# A nanobody on the strands of SsgG

A protein surface that mixes exposed hydrocarbon with charge poses two problems at once: a binder has to cover the greasy side chains without stranding their charged neighbours away from water. The target here, SsgG from Streptomyces, presents such a surface. Its strands carry leucines, valines, an isoleucine and a phenylalanine alongside arginines, and the adjoining loops add aspartates.

Target sequence: MSRPDLALNICLTLAVSSDLHVRVPVRFSYVCADPYAVQISFNITADRKVHWTFARELLAQGMKAAVGLGDIRIAPIESLLDQRFSIELEPPDGFARLEGPVAPIKAWIAKTHEVVPAGSEAGLVDIDRFLEEILTS

Starting nanobody: QVQLVESGGGLVQAGGSLRLSCAASGSIFDIILYGWYRQAPGKERELVAAIETFDGSIYYADSVKGRFTISRDNAKNTVYLQMNSLKPEDTAVYYCAALTISGFRWYWGQGTQVTVSS

A model of the two together, with the target as the first chain:
Amino acid sequence: MSRPDLALNICLTLAVSSDLHVRVPVRFSYVCADPYAVQISFNITADRKVHWTFARELLAQGMKAAVGLGDIRIAPIESLLDQRFSIELEPPDGFARLEGPVAPIKAWIAKTHEVVPAGSEAGLVDIDRFLEEILTS
Amino acid sequence: QVQLVESGGGLVQAGGSLRLSCAASGSIFDIILYGWYRQAPGKERELVAAIETFDGSIYYADSVKGRFTISRDNAKNTVYLQMNSLKPEDTAVYYCAALTISGFRWYWGQGTQVTVSS
């Protein structure tokens, strides 16, 4: 309840072709009520948003090595100058490859680990479940 | 769902000009990129020009830089391709395309023929 929600607003690039990358503003979100997950959000209008939810630790692992789960794949990209990553999203009738810098994502994940350390997520969920049971009983 | 309708194609002599229009309807606020693609007989469809809806950034293929201009009229939900100094190698079917952020899906118009005679 008193723990802050964490957000990172960043522009990623959507790879349309080898010659065209489109800047896409995205929001990474972490909330303590769902302590295992992170969310990527795309704002369509004030009332419409597109969300992708996946494991916080999948994002963390994806900054270091190629990982995947279902229709999400995250991997570092080889670069001579800076560390970059890709996220590939594969919805039913589409596909997106988004690319961005590792450093701000890694720093943001570290902030989420300061608030809810890796491995301590279950304790937070148990407390919320306990309070829900008391209030709904 | 997005619908795209192209118009403005035709026959023109080399050195001439045409303006293509693409009217967009439906879930147009989902669109993050409008593009013009072309496909000549026996060739792969290629991106000619694109305009991002986020900040209006524009892309042109090297083969058309300085000759073609993409623009948008947001009030009419219409994208234009002004084609100047046309060459026979510009002969193709031109397609309007839109990429939506919901589902990362491409929508295509039916195409409009541009024929440039020498």
């Amino acid at each position: 309840m008193s723990r802050p929600d964490l957000a990172l607003n960043i522009c990623l690039t959507l790879a349309v072709s080898s010659d065209l990358h489109v800047r896409v503003p995205v929001r990474f979100s972490y909330v303590c009520a769902d302590p295992y997950a992170v969310q990527i959000s795309f704002n369509i209008t004030a009332d419409r948003k597109v969300h992708w939810t996946f494991a916080r630790e999948l994002l963390a692992q994806g900054m270091k090595a190629a990982v995947g789960l279902g229709d999400i794949r995250i991997a570092p990209i080889e670069s001579l100058l800076d560390q970059r990553f890709s996220i590939e999203l594969e919805p039913p009738d589409g596909f997106a490859r988004l690319e961005g810098p590792v450093a701000p994502i890694k720093a943001w994940i570290a902030k989420t680990h300061e608030v809810v350390p890796a491995g301590s997520e279950a304790g937070l969920v148990d407390i919320d479940r306990f309070l829900e049971e008391i209030l709904t009983s | 769902q997005v619908q795209l309708v192209e118009s403005g194609g035709g026959l023109v002599q080399a050195g001439g000009s045409l303006r293509l229009s693409c009217a967009a309807s439906g879930s147009i606020f989902d669109i993050i990129l409008y593009g013009w693609y072309r496909q000549a007989p026996g060739k792969e469809r290629e991106l000619v020009a694109a305009i991002e809806t986020f900040d209006g950034s524009i892309y042109y293929a090297d083969s058309v830089k300085g000759r073609f201009t993409i623009s948008r009229d947001n009030a009419k939900n219409t994208v234009y391709l002004q084609m100047n100094s046309l060459k026979p190698e510009d002969t193709a079917v031109y397609y309007c395309a839109a990429l939506t952020i919901s589902g990362f899906r491409w929508y295509w118009g039916q195409g409009t023929q541009v024929t440039v005679s020498s």

Numbering runs sequentially along each chain rather than following an antibody scheme. All structures and outcomes here are computed, and none is measured in an experiment. Each design mutates the best nanobody so far, the baseline, and is compared with it.

## CDR3 against the strands

The first design, Ile101Met in CDR3, ranks worse than the starting nanobody. Isoleucine packs against the target's Phe42 and Ile44, and methionine keeps both while also reaching Val24. The contacts alone do not explain the drop, though a flexible chain may cost more to hold in place than a compact, branched one.

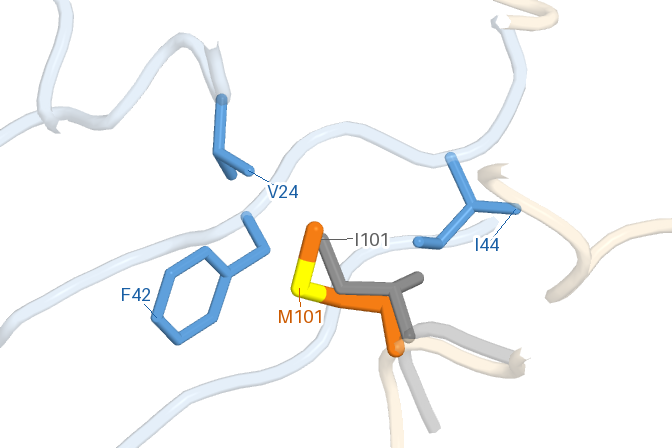
Ile101Met beside the target's Val24, Phe42 and Ile44, with the old side chain gray, the new one orange and target residues blue, as in all close-ups. Here and below, any dashes link polar atoms that lie close in one sampled model; the discussion ignores those that don't recur across predictions.

With Leu99Pro, also in CDR3, predicted affinity is lower. Leucine rests on the target's Leu14, whereas proline finds no lasting partner, and the nanobody's Phe104 loses Leu14 too. New contacts elsewhere, including one from the nanobody's Ile32 to Leu14, do not compensate. Proline restricts the backbone, so it may disturb the loop as well as remove hydrophobic surface.

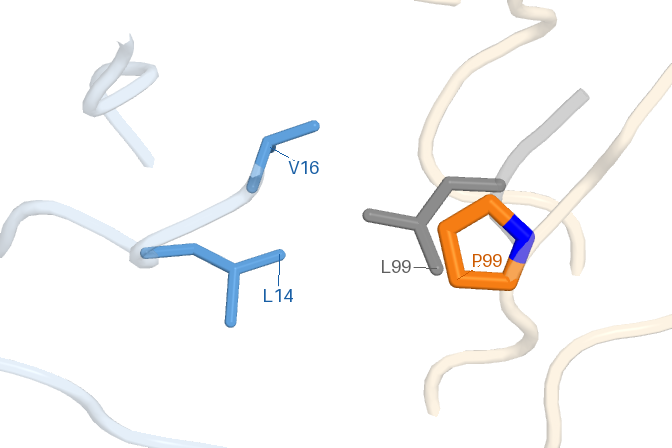
Leu99Pro with the target's Leu14 and Val16.

## CDR1 and CDR2 across the sheet

Ile32Ser, in CDR1, is predicted to be very harmful. The isoleucine only grazes the target's Leu14, Val22 and Val24, and serine makes no consistent contact. That is a small visible change for so large a penalty. My reading is that isoleucine shields this hydrophobic patch or supports the shape of CDR1, which a small polar residue would do poorly.

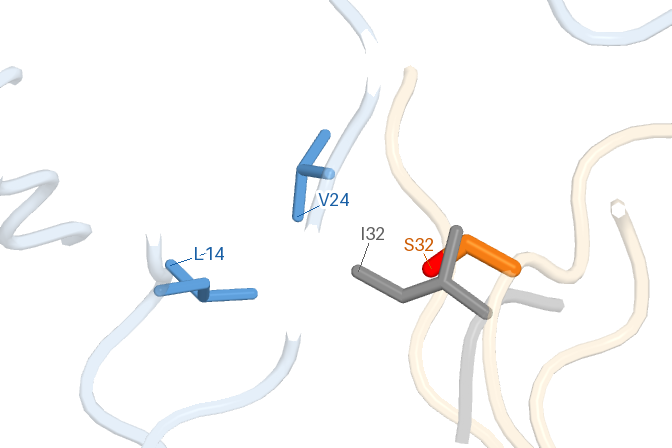
Ile32Ser with the target's Leu14 and Val24.

In CDR2, Glu52Leu weakens the modelled interaction. Glutamate lies against the target's Val22 and hydrogen bonds to the backbone of Arg23. Leucine retains the packing but cannot make that bond, and the nanobody's Leu33 slips off Val22. Extra packing on the target's Ile44 and Val50 does not make up for it, suggesting that this spot suits a polar tip.

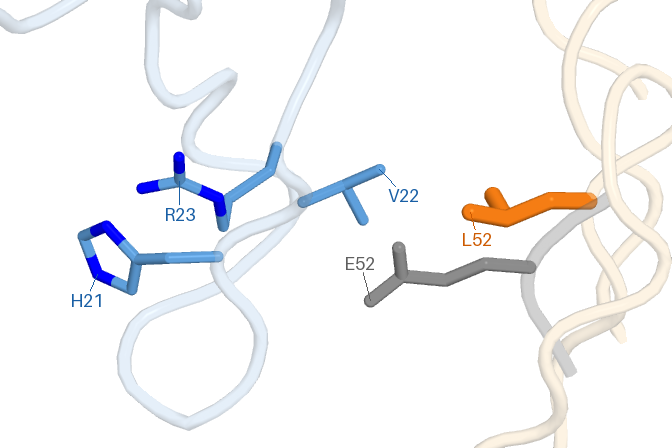
Glu52Leu with the target's His21, Val22 and Arg23.

Back in CDR1, Phe29Glu improves predicted binding. Phenylalanine packs only on the target's Thr45, while glutamate touches both Ile44 and Thr45 and forms a salt bridge with Arg48. An acid plausibly suits this margin because its methylenes can lie on the strand while its carboxylate meets a positive charge. The design becomes the baseline, although the nanobody's neighbouring Asp30 no longer shows its own salt bridge to Arg48.

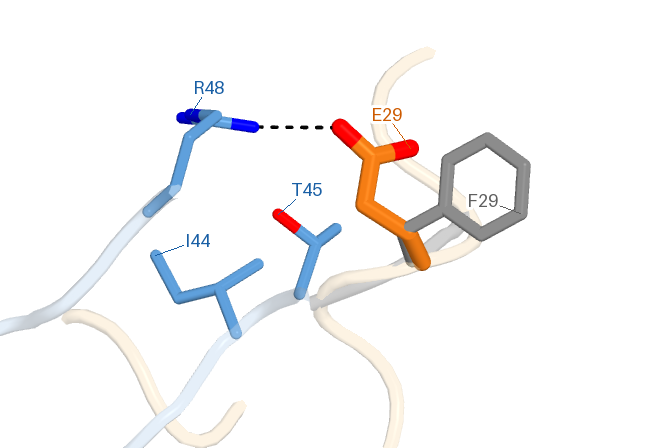
Phe29Glu with the target's Ile44, Thr45 and Arg48.

Tyr59Leu, in CDR2, ranks below this new baseline. Tyrosine lies against the target's loop residue Asp19; leucine contacts Leu20 instead, and the nanobody's Leu33 loses Val16. Some contacts return elsewhere, including the Asp30 salt bridge, but a long ring with a hydroxyl seems the better neighbour for an aspartate.

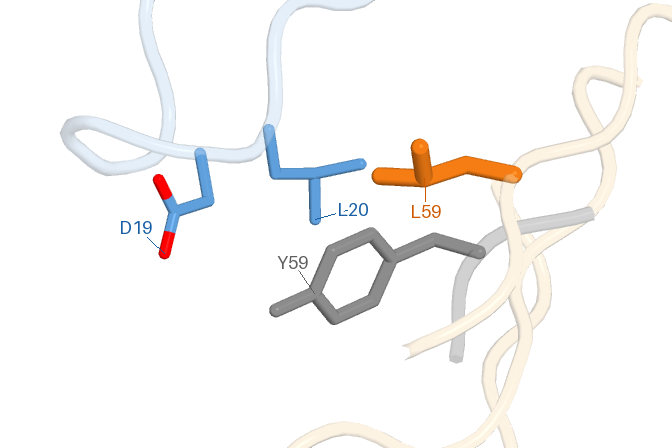
Tyr59Leu with the target's Asp19 and Leu20.

## Around the target's Asp93, Pro25 and Val22

Predicted binding is reduced by Arg105Tyr in CDR3. Arginine forms a salt bridge with the target's Asp93, in a loop, and tyrosine merely leans on that residue. Giving up a positive charge beside an acid is the likely cost, and gains at the nanobody's Asp30 and Ile101 do not cover it.

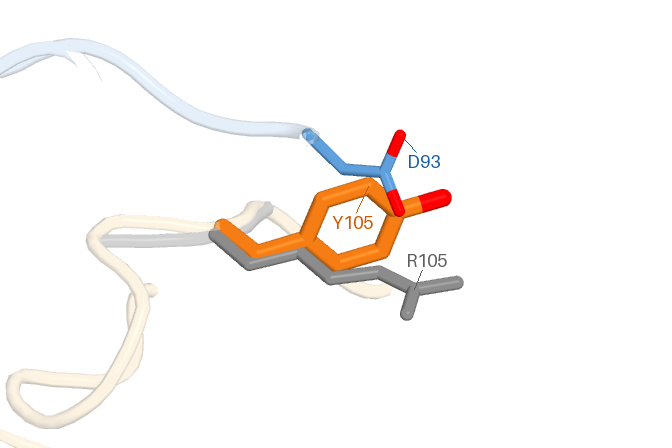
Arg105Tyr with the target's Asp93.

Phe54Leu, in CDR2, makes the modelled interaction stronger. Both side chains pack on the target's Pro25, so the contacts offer no clear reason. The smaller leucine may simply fit more comfortably there. It is carried forward with Glu29 in the new baseline.

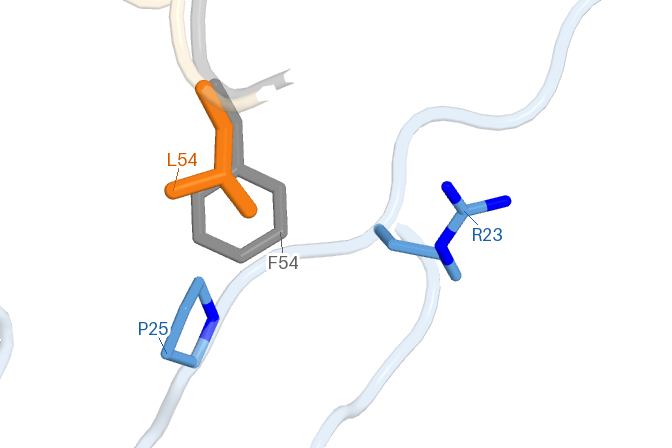
Phe54Leu with the target's Arg23 and Pro25.

Nearby, Glu52Ile is predicted to be harmful. Isoleucine packs on the target's Val22 just as glutamate does, but the nanobody's Leu33 loses Leu20 and Val22, and its Glu29 loses Thr45. The glutamate's hydrogen bond is not evident in this baseline, so that bond cannot be the whole story. Both aliphatic replacements pull Leu33 off Val22, which suggests that Glu52 helps its neighbour sit well.

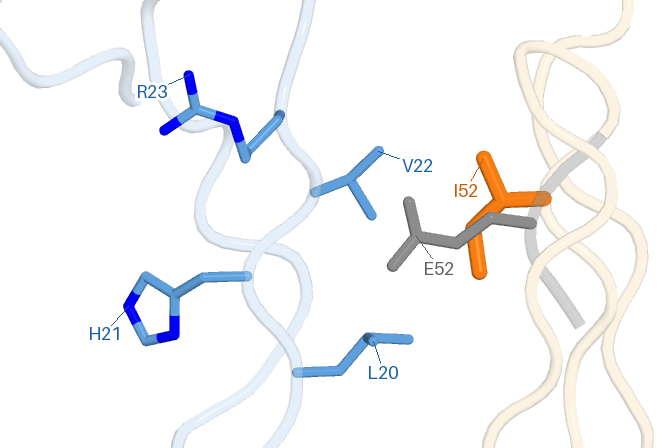
Glu52Ile with the target's Leu20, His21, Val22 and Arg23.

## CDR3 from the sheet to the acidic loop

Ile101Met, now in the presence of Glu29 and Leu54, again gives lower predicted affinity. As before, methionine adds the target's Val24 to the Phe42 and Ile44 that isoleucine already covers. The same result in both backgrounds points to a local preference for isoleucine's shape over extra reach.

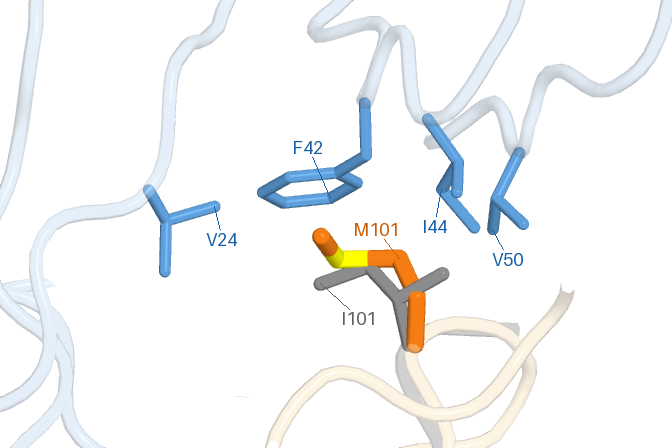
Ile101Met with the target's Val24, Phe42, Ile44 and Val50.

The Arg105Phe design ranks worse. The salt bridge to the target's Asp93 gives way to simple packing, and the adjacent Phe104 of the nanobody loses its main-chain hydrogen bond with the target's Phe95. Tyrosine fares poorly without losing that bond, so the common cause is more likely a neutral ring taking the place of a charged chain.

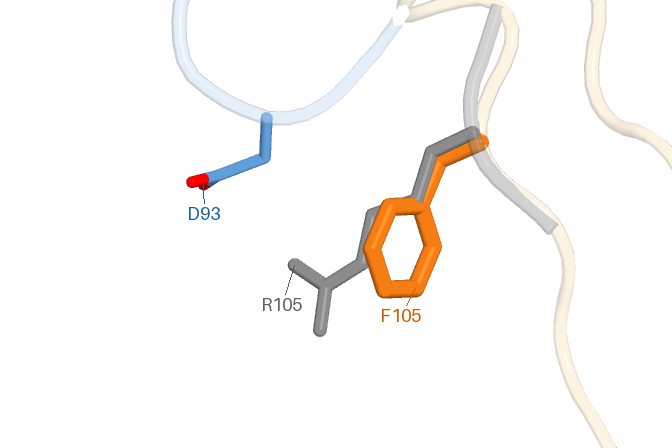
Arg105Phe with the target's Asp93.

Arg105Lys is predicted to be harmless, ranking about level with the baseline, which keeps its arginine. Lysine also touches the target's Asp93 without a defined salt bridge, yet it avoids the penalty paid by the aromatics. I infer that a flexible, positive side chain near the acid matters more than the exact pairing geometry.

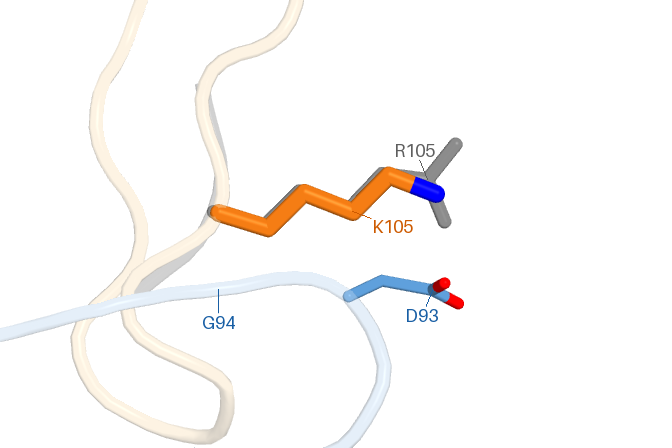
Arg105Lys with the target's Asp93 and Gly94.

## CDR1 and CDR2 on the Val22 and Arg23 side

With Ile31Thr in CDR1, the modelled interaction gets weaker. Neither residue maintains contact with the target, so the interface gives no direct explanation. The isoleucine may help to organise the loop from within.

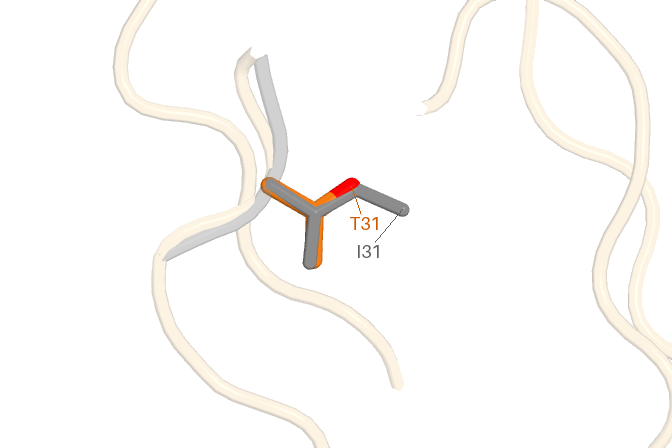
Ile31Thr, with no target residue near enough to be drawn.

Leu33Asp, further along CDR1, sharply reduces predicted binding. Leucine sits among the target's Val16, Leu20 and Val22, whereas the aspartate variant cannot be placed on the target with confidence, leaving no reliable contacts to compare. In the old position, a carboxylate would have to shed water with only hydrocarbon around it, which probably accounts for the result.

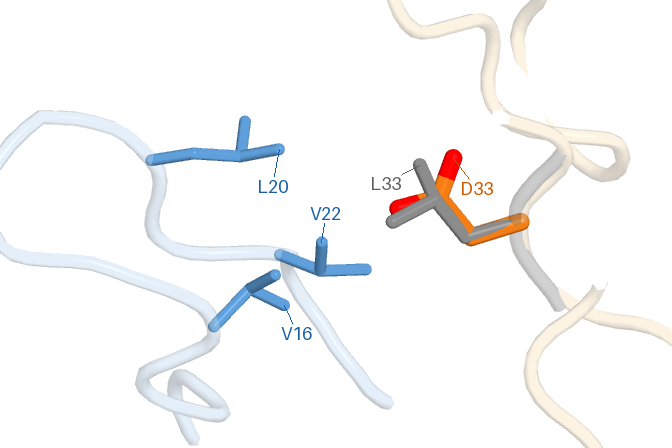
Leu33Asp, laid onto the earlier design's pose, with the target's Val16, Leu20 and Val22.

Asp55Leu, in CDR2, ranks far below the baseline. Aspartate forms a salt bridge with the target's Arg23, which leucine only brushes. The changes also spread: the nanobody's Leu33 loses Leu20, Glu29 leaves Thr45 and packs on Arg48, and Arg105 loses its salt bridge with Asp93. This suggests that the pairing with Arg23 helps to set the position of the whole nanobody.

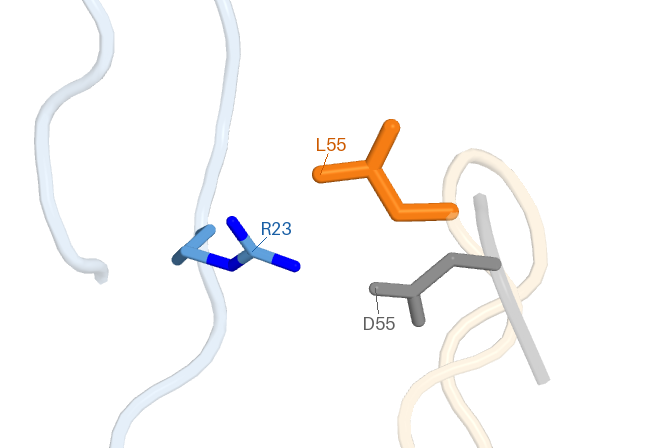
Asp55Leu with the target's Arg23.

## The interface as a whole

The best design is Phe29Glu + Phe54Leu. It ranks far better than the starting nanobody, and its interface is predicted with confidence.

Final nanobody: QVQLVESGGGLVQAGGSLRLSCAASGSIEDIILYGWYRQAPGKERELVAAIETLDGSIYYADSVKGRFTISRDNAKNTVYLQMNSLKPEDTAVYYCAALTISGFRWYWGQGTQVTVSS

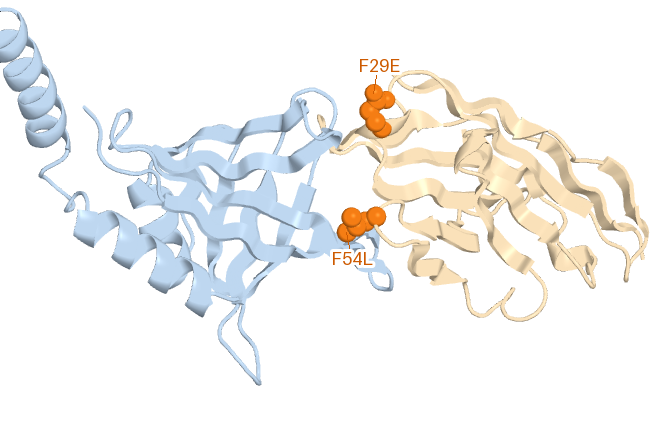
The final complex, with the target pale blue, the nanobody pale orange and the side chains that differ from the start as orange spheres.

The predictions favor a hydrophobic centre with matched charges around it. On the nanobody, Leu33 covers the target's Val16, Leu20 and Val22, and the branched Ile101 covers Phe42 and Ile44. Phe104 packs against the target's Leu14, Phe42, Leu89 and Ala96 and hydrogen bonds to the Phe95 backbone, while Trp106 and framework Leu47 meet the target's Val16 and Leu20 respectively. These last three nanobody positions are never mutated, so their importance is inferred from structure alone.

At the margins, the predictions favor an acid at nanobody position 55 facing the target's Arg23, and arginine or lysine at 105 facing Asp93. They prefer glutamate to phenylalanine at 29, near the target's Arg48, although that salt bridge does not persist in the final model. Glutamate at 52, leucine at 54 and tyrosine at 59 are the best residues tried in CDR2.

The changes predicted to hurt are a charge at 33, hydrophobic replacements at 52, 55 or 105, methionine at 101, proline at 99, and small polar residues at 31 or 32. The last two positions appear to need their isoleucines even though they make little or no contact with the target.